# Mutating a minibinder against RlpA

The target is the probable endolytic peptidoglycan transglycosylase RlpA from the Cyanobacteriota/Melainabacteria group.

Target sequence: MHFSGAASWYGGKFNGRKTSDGTVFDEKNLTAAHRSLPFGTRLLVMNRKTGDSCVVKVNDRGPFVDGRVIDLSKAAAKQLNMIGSGVATVDCLVLDGQ

Starting binder: DIEFSKKEIEQIKEFLKENYGKEGIDIDDLAKEFIKELKENSGNLSVMSGKEMEKIIEKLKKEKNQ

Structure prediction before any mutation:
């Protein structure tokens, strides 16, 4: 499964809080929030403009804003060179080895 | 150490073909280098920069033209 759209990122005030999967959010880990994908799902995320990519793990729910397909940890956003813009268009590949 | 199943490797190949299929390079070879880089960084991070992708693509173009 593959999806594309606008990604944003979050961190700062959320660091150290529990995510929807019950784990502690650590902005330095490669993680993501998605509306419905199972927790633990791995995603290959590529910034369409730059070609930067990383593998993230879904551990949270959201975003609940129309037009936004994924929210990334700060570490993931840094790897995709999107910290300054706050948003990027990404292609997401759902790694479905199961 | 991050691992990919055969199904996941094929998913990655198709993903790379969609993004780089017009570069005139062997997508199987690109996928091998891409996956190698993700695995080598898997101790802490599974990442691939756009600049490293450009280097791999240029190397593969030179090999194809020989």
């Amino acid at each position: 499964m593959h999806f594309s759209g606008a990604a944003s990122w979050y961190g700062g005030k959320f660091n150290g809080r529990k995510t929807s999967d019950g784990t502690v959010f650590d902005e330095k880990n490669l993680t993501a929030a998605h509306r419905s994908l199972p927790f633990g799902t791995r995603l290959l995320v590529m910034n369409r403009k730059t070609g930067d990519s990383c593998v993230v793990k879904v551990n949270d729910r959201g975003p609940f804003v129309d037009g936004r397909v994924i929210d990334l940890s700060k570490a993931a956003a840094k790897q995709l060179n999107m910290i300054g813009s706050g948003v990027a268009t990404v292609d997401c590949l759902v790694l479905d080895g199961q | 150490d991050i691992e990919f199943s055969k199904k996941e490797i094929e998913q990655i190949k198709e993903f790379l073909k969609e993004n780089y299929g017009k570069e005139g390079i062997d997508i199987d070879d690109l996928a091998k280098e891409f996956i190698k880089e993700l695995k080598e960084n898997s101790g802490n991070l599974s990442v691939m920069s756009g600049k490293e992708m450009e280097k791999i693509i240029e190397k593969l173009k030179k090999e194809k033209n020989q």

All structures and binding outcomes here are computer predictions, and none is a measurement.

## E8→H + F15→N

What do these mutations in the binder's first helix do? They are expected to reduce affinity greatly. In the starting design, our baseline, E8 forms a salt bridge with target R42, while F15 rests against target L44, M46, D91 and L93. The new design cannot be placed reliably, and either loss could be responsible.

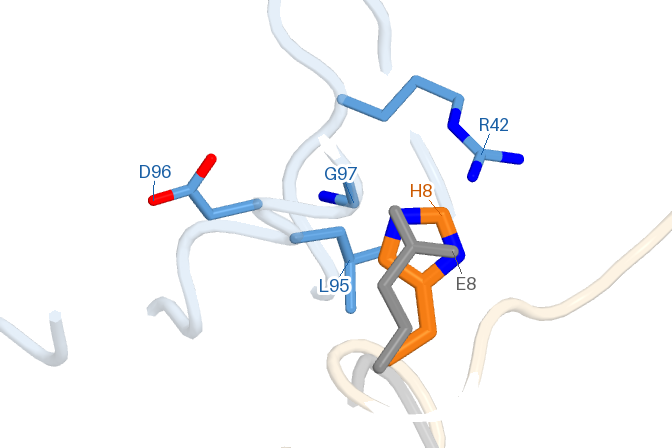
E8→H overlaid on the earlier pose near R42, L95, D96 and G97, with the old side chain gray, the new one orange and target residues blue. The close-ups each come from a single predicted structure, whose polar contacts are dashed; only those that persist from model to model count as bonds in the text.

## I2→M + G50→K

How do longer side chains fare in the opening loop and third helix? The design ranks worse. M2 keeps the contact with target V55 and adds R42, while K50 retains the backbone hydrogen bond to target D52 and reaches T50. These gains leave the decline unexplained.

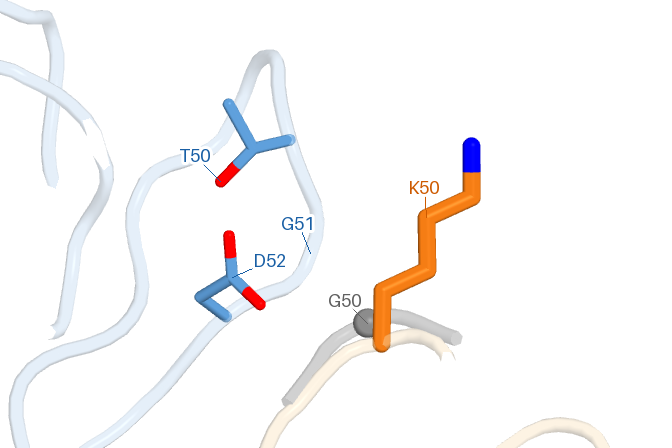
G50→K beside target T50, G51 and D52.

## F4→V + E18→Y

What if loop residue 4 shrinks and helix residue 18 turns aromatic? The pair is predicted to be deleterious. V4 loses phenylalanine's contact with target L95, and Y18 leans on target H2 without glutamate's hydrogen bond. Binder E3 also loses its backbone bond to target R42.

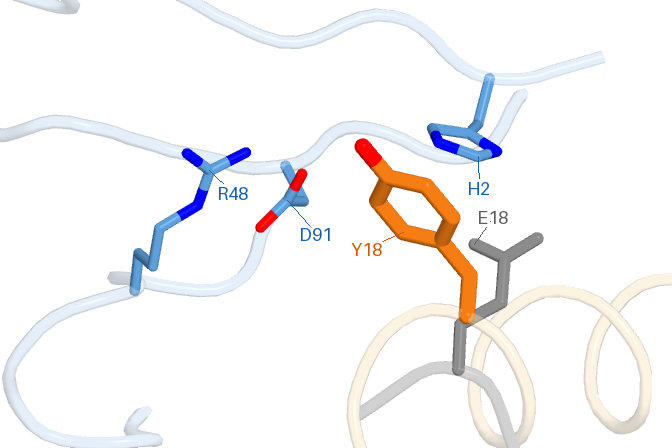
E18→Y with target H2, R48 and D91.

## Q11→G + L45→I

How does a first-helix glycine do alongside a loop isoleucine? This is expected to be a weaker binder. I45 still meets target L30, but G11 lacks the amide that bonded to the target backbone at V94 and D96. Binder E8 loses its R42 salt bridge too. Glycine, which also tends to destabilize helices, is the likelier cause.

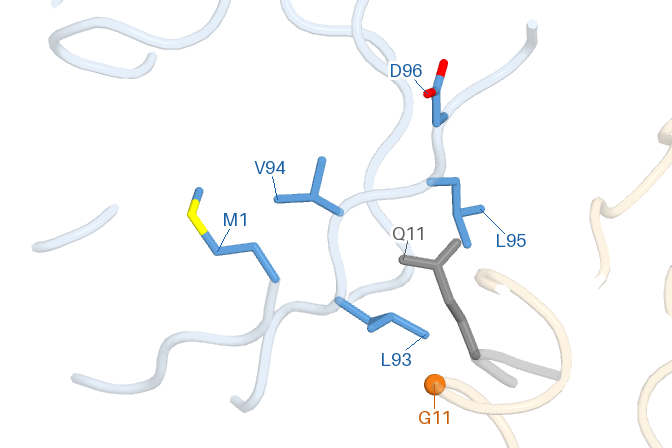
Q11→G near target L93, V94, L95 and D96.

## F4→Y + G50→S

What comes of adding hydroxyls at these positions? The change is predicted to be neutral, so the baseline stays. Y4 only grazes target L95, whereas S50 adds hydrogen bonds to target D52 and the T50 backbone. Loss and gain may cancel, or both may matter little.

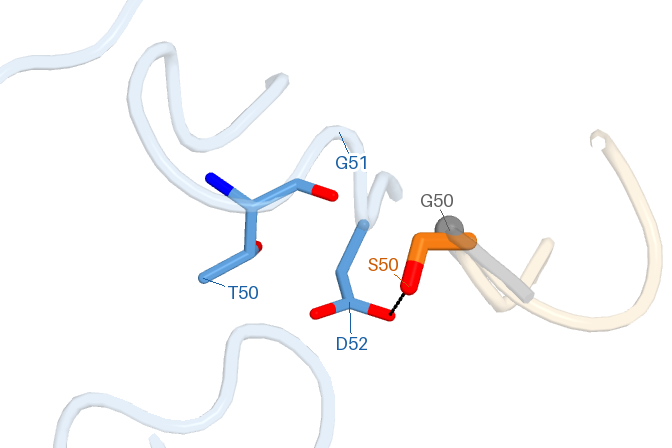
G50→S beside target T50, G51 and D52.

## E3→Y + L38→Y + S49→T + M53→Q

How do mutations spread over two loops and two helices fare? The design ranks far worse. Y3 keeps its backbone bond to target R42, Y38 keeps target V55 and adds a hydrogen bond to S53, and positions 49 and 53 remain peripheral. Binder Y20 loses target M46, but the contacts hardly explain so large a drop.

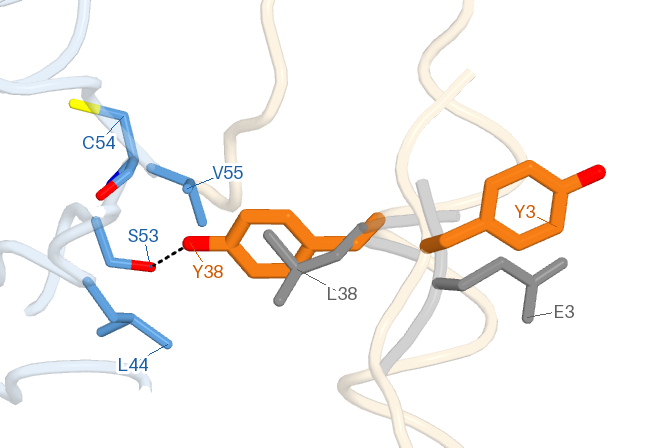
L38→Y + E3→Y, with target L44, S53, C54 and V55.

## N19→L + S46→A

What if the first helix and the strand each lose a polar group? This is expected to enhance affinity, and the design becomes the baseline. Where N19 only brushed target M46 and D91, L19 settles against them, and binder F34 now reaches M46 too. A46 preserves the backbone pairing with target V55. Better coverage of the greasy methionine plausibly helps, though neither mutation is tested alone.

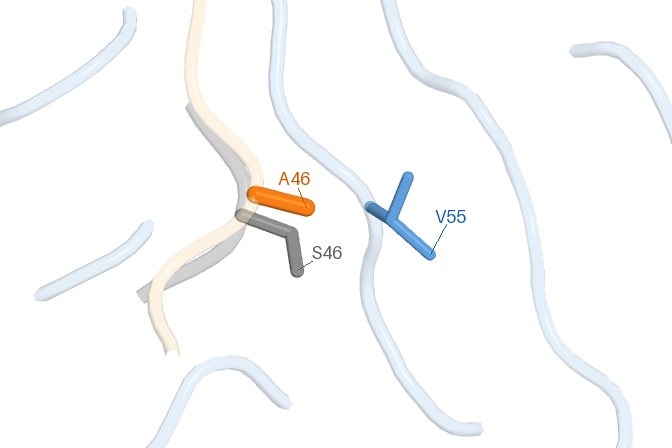
S46→A beside target V55.

## F34→L + V47→Q

What do a smaller second-helix residue and a polar strand residue bring? The design ranks worse than the new baseline. Q47 adds a hydrogen bond to target Q79, but L34 largely gives up the ring's contacts with target L44 and M46, and binder L19 loses M46. The cost could lie there or in replacing valine, which favors strands.

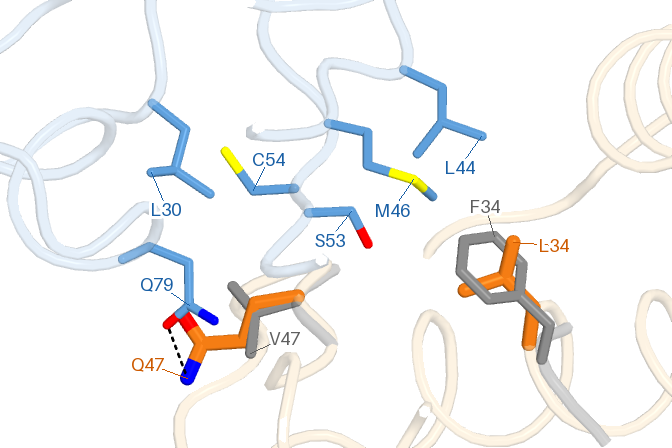
V47→Q + F34→L, with target L44, M46, C54 and Q79.

## I2→L + L19→K + Y20→N + L45→F

What happens when first-helix positions 19 and 20 turn polar and two loop residues change? The set is predicted to be deleterious. K19 forms a salt bridge with target D91 but sits near the like-charged R48. Binder positions 19, 20 and 34 all lose target M46, probably a costly exposure. L2 also loses target V55, and F45 only skims target L30.

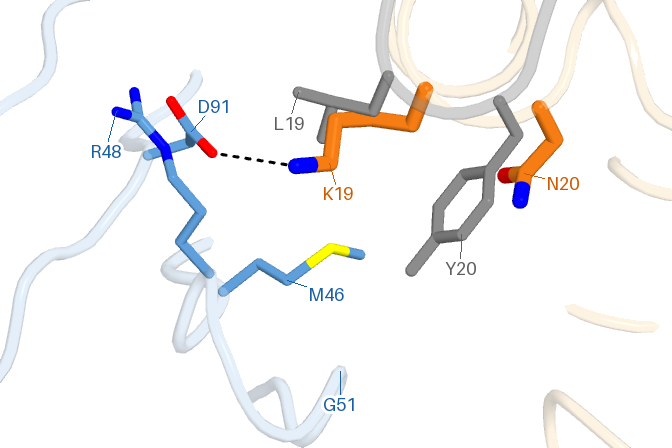
L19→K + Y20→N near target M46, R48 and D91.

## E3→I + E18→Q

What is the effect of removing these two negative charges? Predicted affinity is about unchanged, and the baseline stands. I3 still bonds to target R42 through its backbone, which needs no particular side chain. Q18 keeps the hydrogen bond to target H2, suggesting that charge is dispensable there.

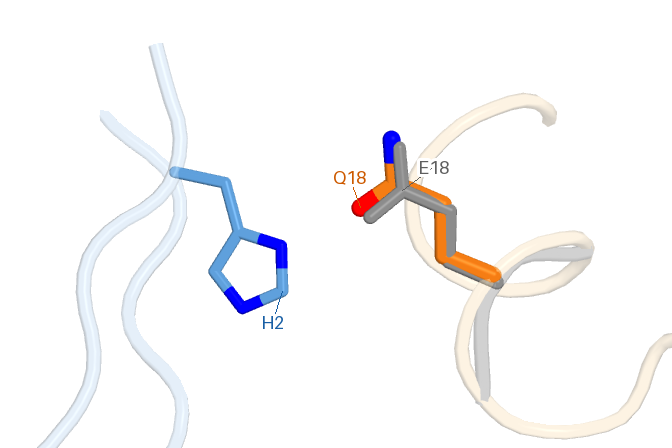
E18→Q beside target H2.

## E8→F + E18→S

What if the first helix instead trades glutamates for a ring and a short hydroxyl? The design is expected to be a much weaker binder, and it has no dependable placement. Phenylalanine cannot replace the salt bridge to target R42, and serine may be too short to reach target H2.

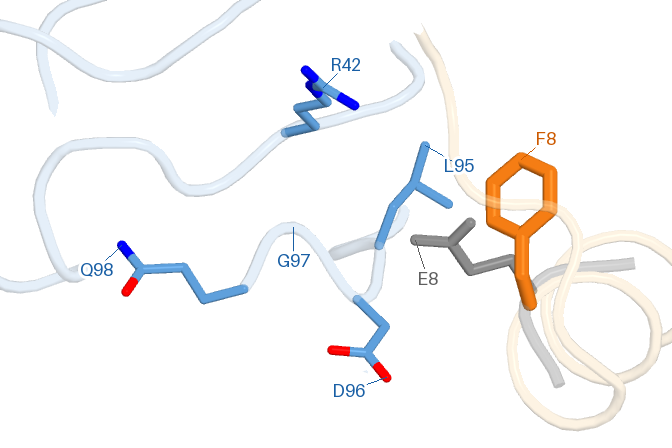
E8→F with target R42, L95, D96 and G97.

## E8→Q + L16→V + A46→T + V47→T

How do modest substitutions in the first helix and strand add up? They are expected to reduce affinity. Q8 stays against target L95 and bonds to the D96 backbone, but lacks the R42 salt bridge. Both threonines preserve their positions' contacts, and V16 loses only a faint touch on target M46. The missing charge is a plausible, unisolated cause.

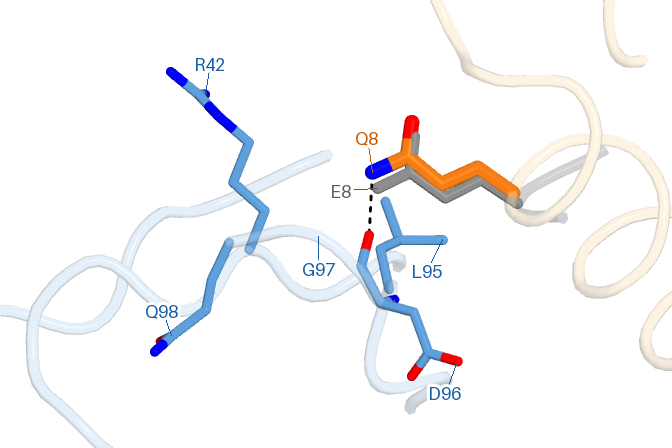
E8→Q with target R42, L95, D96 and G97.

## E8→D + Q11→R + E18→R + F34→L

What follows from rearranging the first helix's charges while shrinking residue 34? The combination is predicted to be neutral and is not carried forward. D8 retains the salt bridge to target R42. R11 keeps the bond to the target's V94 backbone and pairs with D96, while R18 still bonds to target H2. L34 again loosens its hold on target L44 and M46, so that loss is tolerable or offset here.

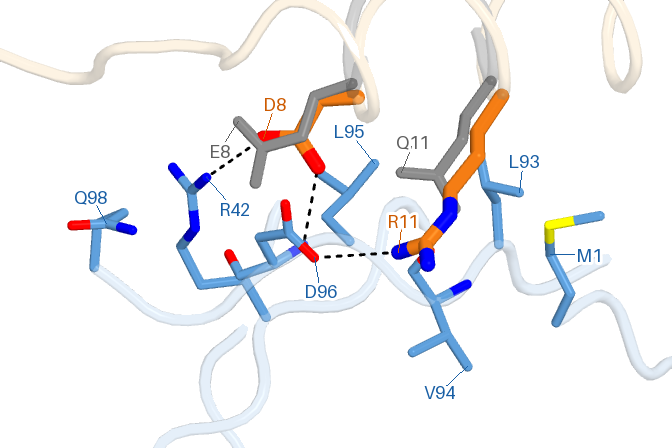
E8→D + Q11→R near target R42, L93, V94 and D96.

## I12→F + V47→G + M48→H + S49→H

What if the first helix gains a ring while the strand region is rewritten? The design ranks far worse. F12 extends from target L95 to L44 and L93, but the backbone bonds from binder 46 and 48 to target V55 and S53 disappear. G47 scarcely meets target Q79. Broken strand pairing, perhaps encouraged by flexible glycine, likely outweighs the added packing.

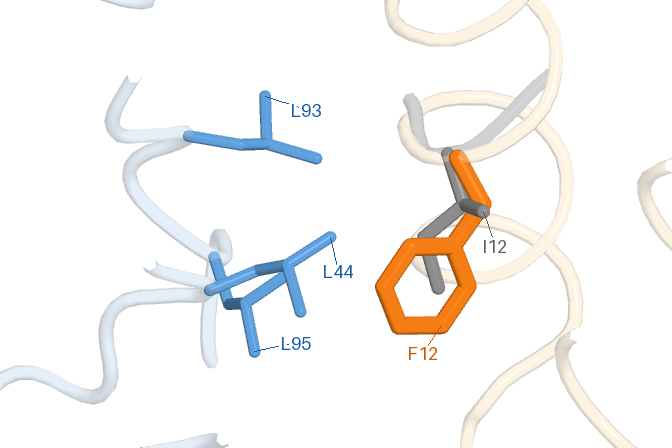
I12→F with target L44, L93 and L95.

## E8→T + L45→E + G50→S + M53→L

How does a threonine in the first helix fare with three mutations around the strand? A weaker binder is expected. T8 touches target L93 without bridging to R42, the binder shifts, and its Q11 loses the bonds to the target's V94 and D96 backbone. E45, S50 and L53 largely keep their positions' contacts, which points tentatively to residue 8.

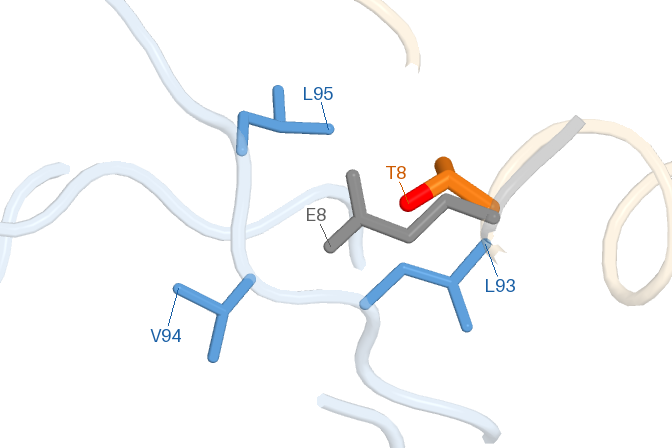
E8→T near target L93, V94 and L95, with the old binder overlaid on the new pose.

## S42→P + L45→E + V47→I + E52→K

What do these mutations in and around the strand do? They are predicted to be beneficial, and this design becomes the baseline. I47 keeps target Q79 but loses C54, while binder M48 gains a backbone hydrogen bond to Q79. E45 lies against target L30 as leucine did. P42 and K52 make no lasting target contact. The strand may sit better, but no single mutation can be credited.

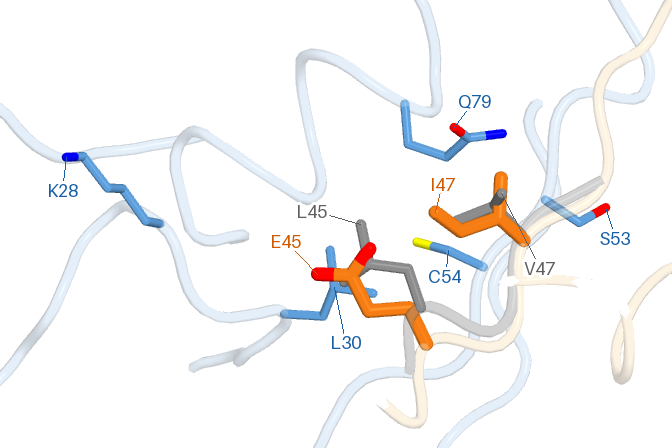
V47→I + L45→E, with target K28, L30, C54 and Q79.

## E10→K + E54→K

What does reversing charges in the first and third helices do? The design ranks about the same, leaving the baseline in place. Neither position steadily touches the target before or after, which fits that result.

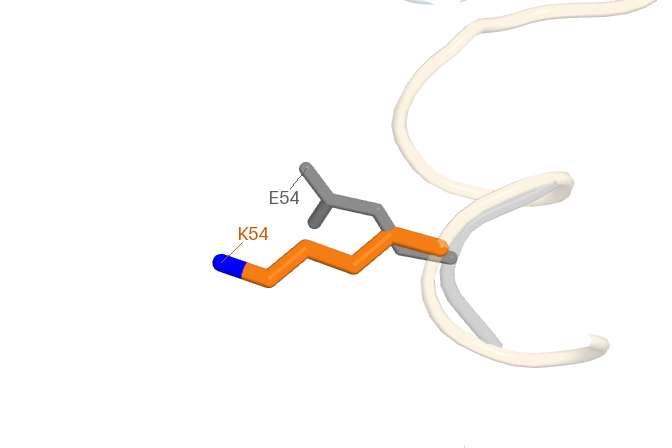
E54→K, with no target residue close enough to be drawn.

## Q11→I + F15→M + E18→I + G50→L

What if all these helix positions carry aliphatic side chains? Affinity is expected to fall sharply, and no reliable binding arrangement emerges. Isoleucines cannot make the side-chain hydrogen bonds of Q11 and E18, M15 lacks the ring that covered target L44, M46 and L93, and L50 adds bulk near target D52. Their separate effects are unknown.

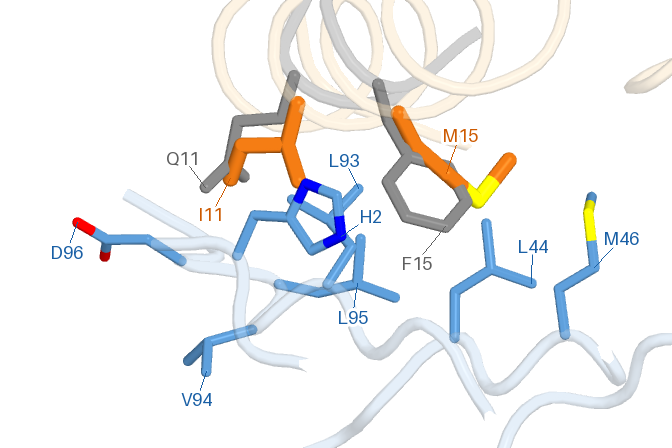
F15→M + Q11→I overlaid on the earlier pose near target L44, M46, L93, V94 and D96.

## What the target asks of a binder

The best design carries N19→L + S42→P + L45→E + S46→A + V47→I + E52→K. It ranks better than the start, and its interface is predicted with confidence.

Final binder: DIEFSKKEIEQIKEFLKELYGKEGIDIDDLAKEFIKELKENPGNEAIMSGKKMEKIIEKLKKEKNQ

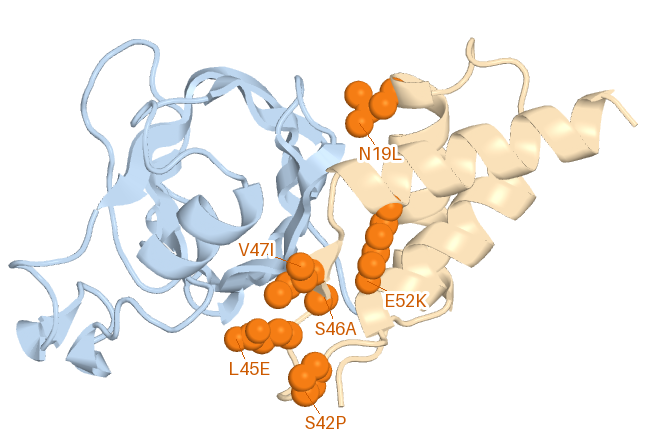
The final complex, with the target pale blue, the binder pale orange and side chains that differ from the start as orange spheres.

The predictions favor nonpolar coverage of target L44, M46, L93 and L95, supplied by binder F4, I12, F15, L19, Y20 and F34. Polar partners border this patch. Binder position 8 appears to need an acid for target R42: aspartate is tolerated, while every design with a nonacidic replacement ranks worse. Positions 11 and 18 favor long hydrogen-bonding side chains, such as glutamine or arginine, for the target's V94 backbone and H2 respectively.

The binder's strand should keep its backbone pairing from positions 46 and 48 to target V55 and S53. The favored designs have alanine at 46 and a branched, nonpolar residue at 47, next to target Q79. Positions 10 and 54 tolerate charge reversal.

Since the mutations come in groups, these preferences remain inferences. They argue against removing the acid at 8, replacing the ring at 15, uncovering target M46, or putting glycine at 11 or 47. Extra contacts alone do not guarantee higher predicted affinity.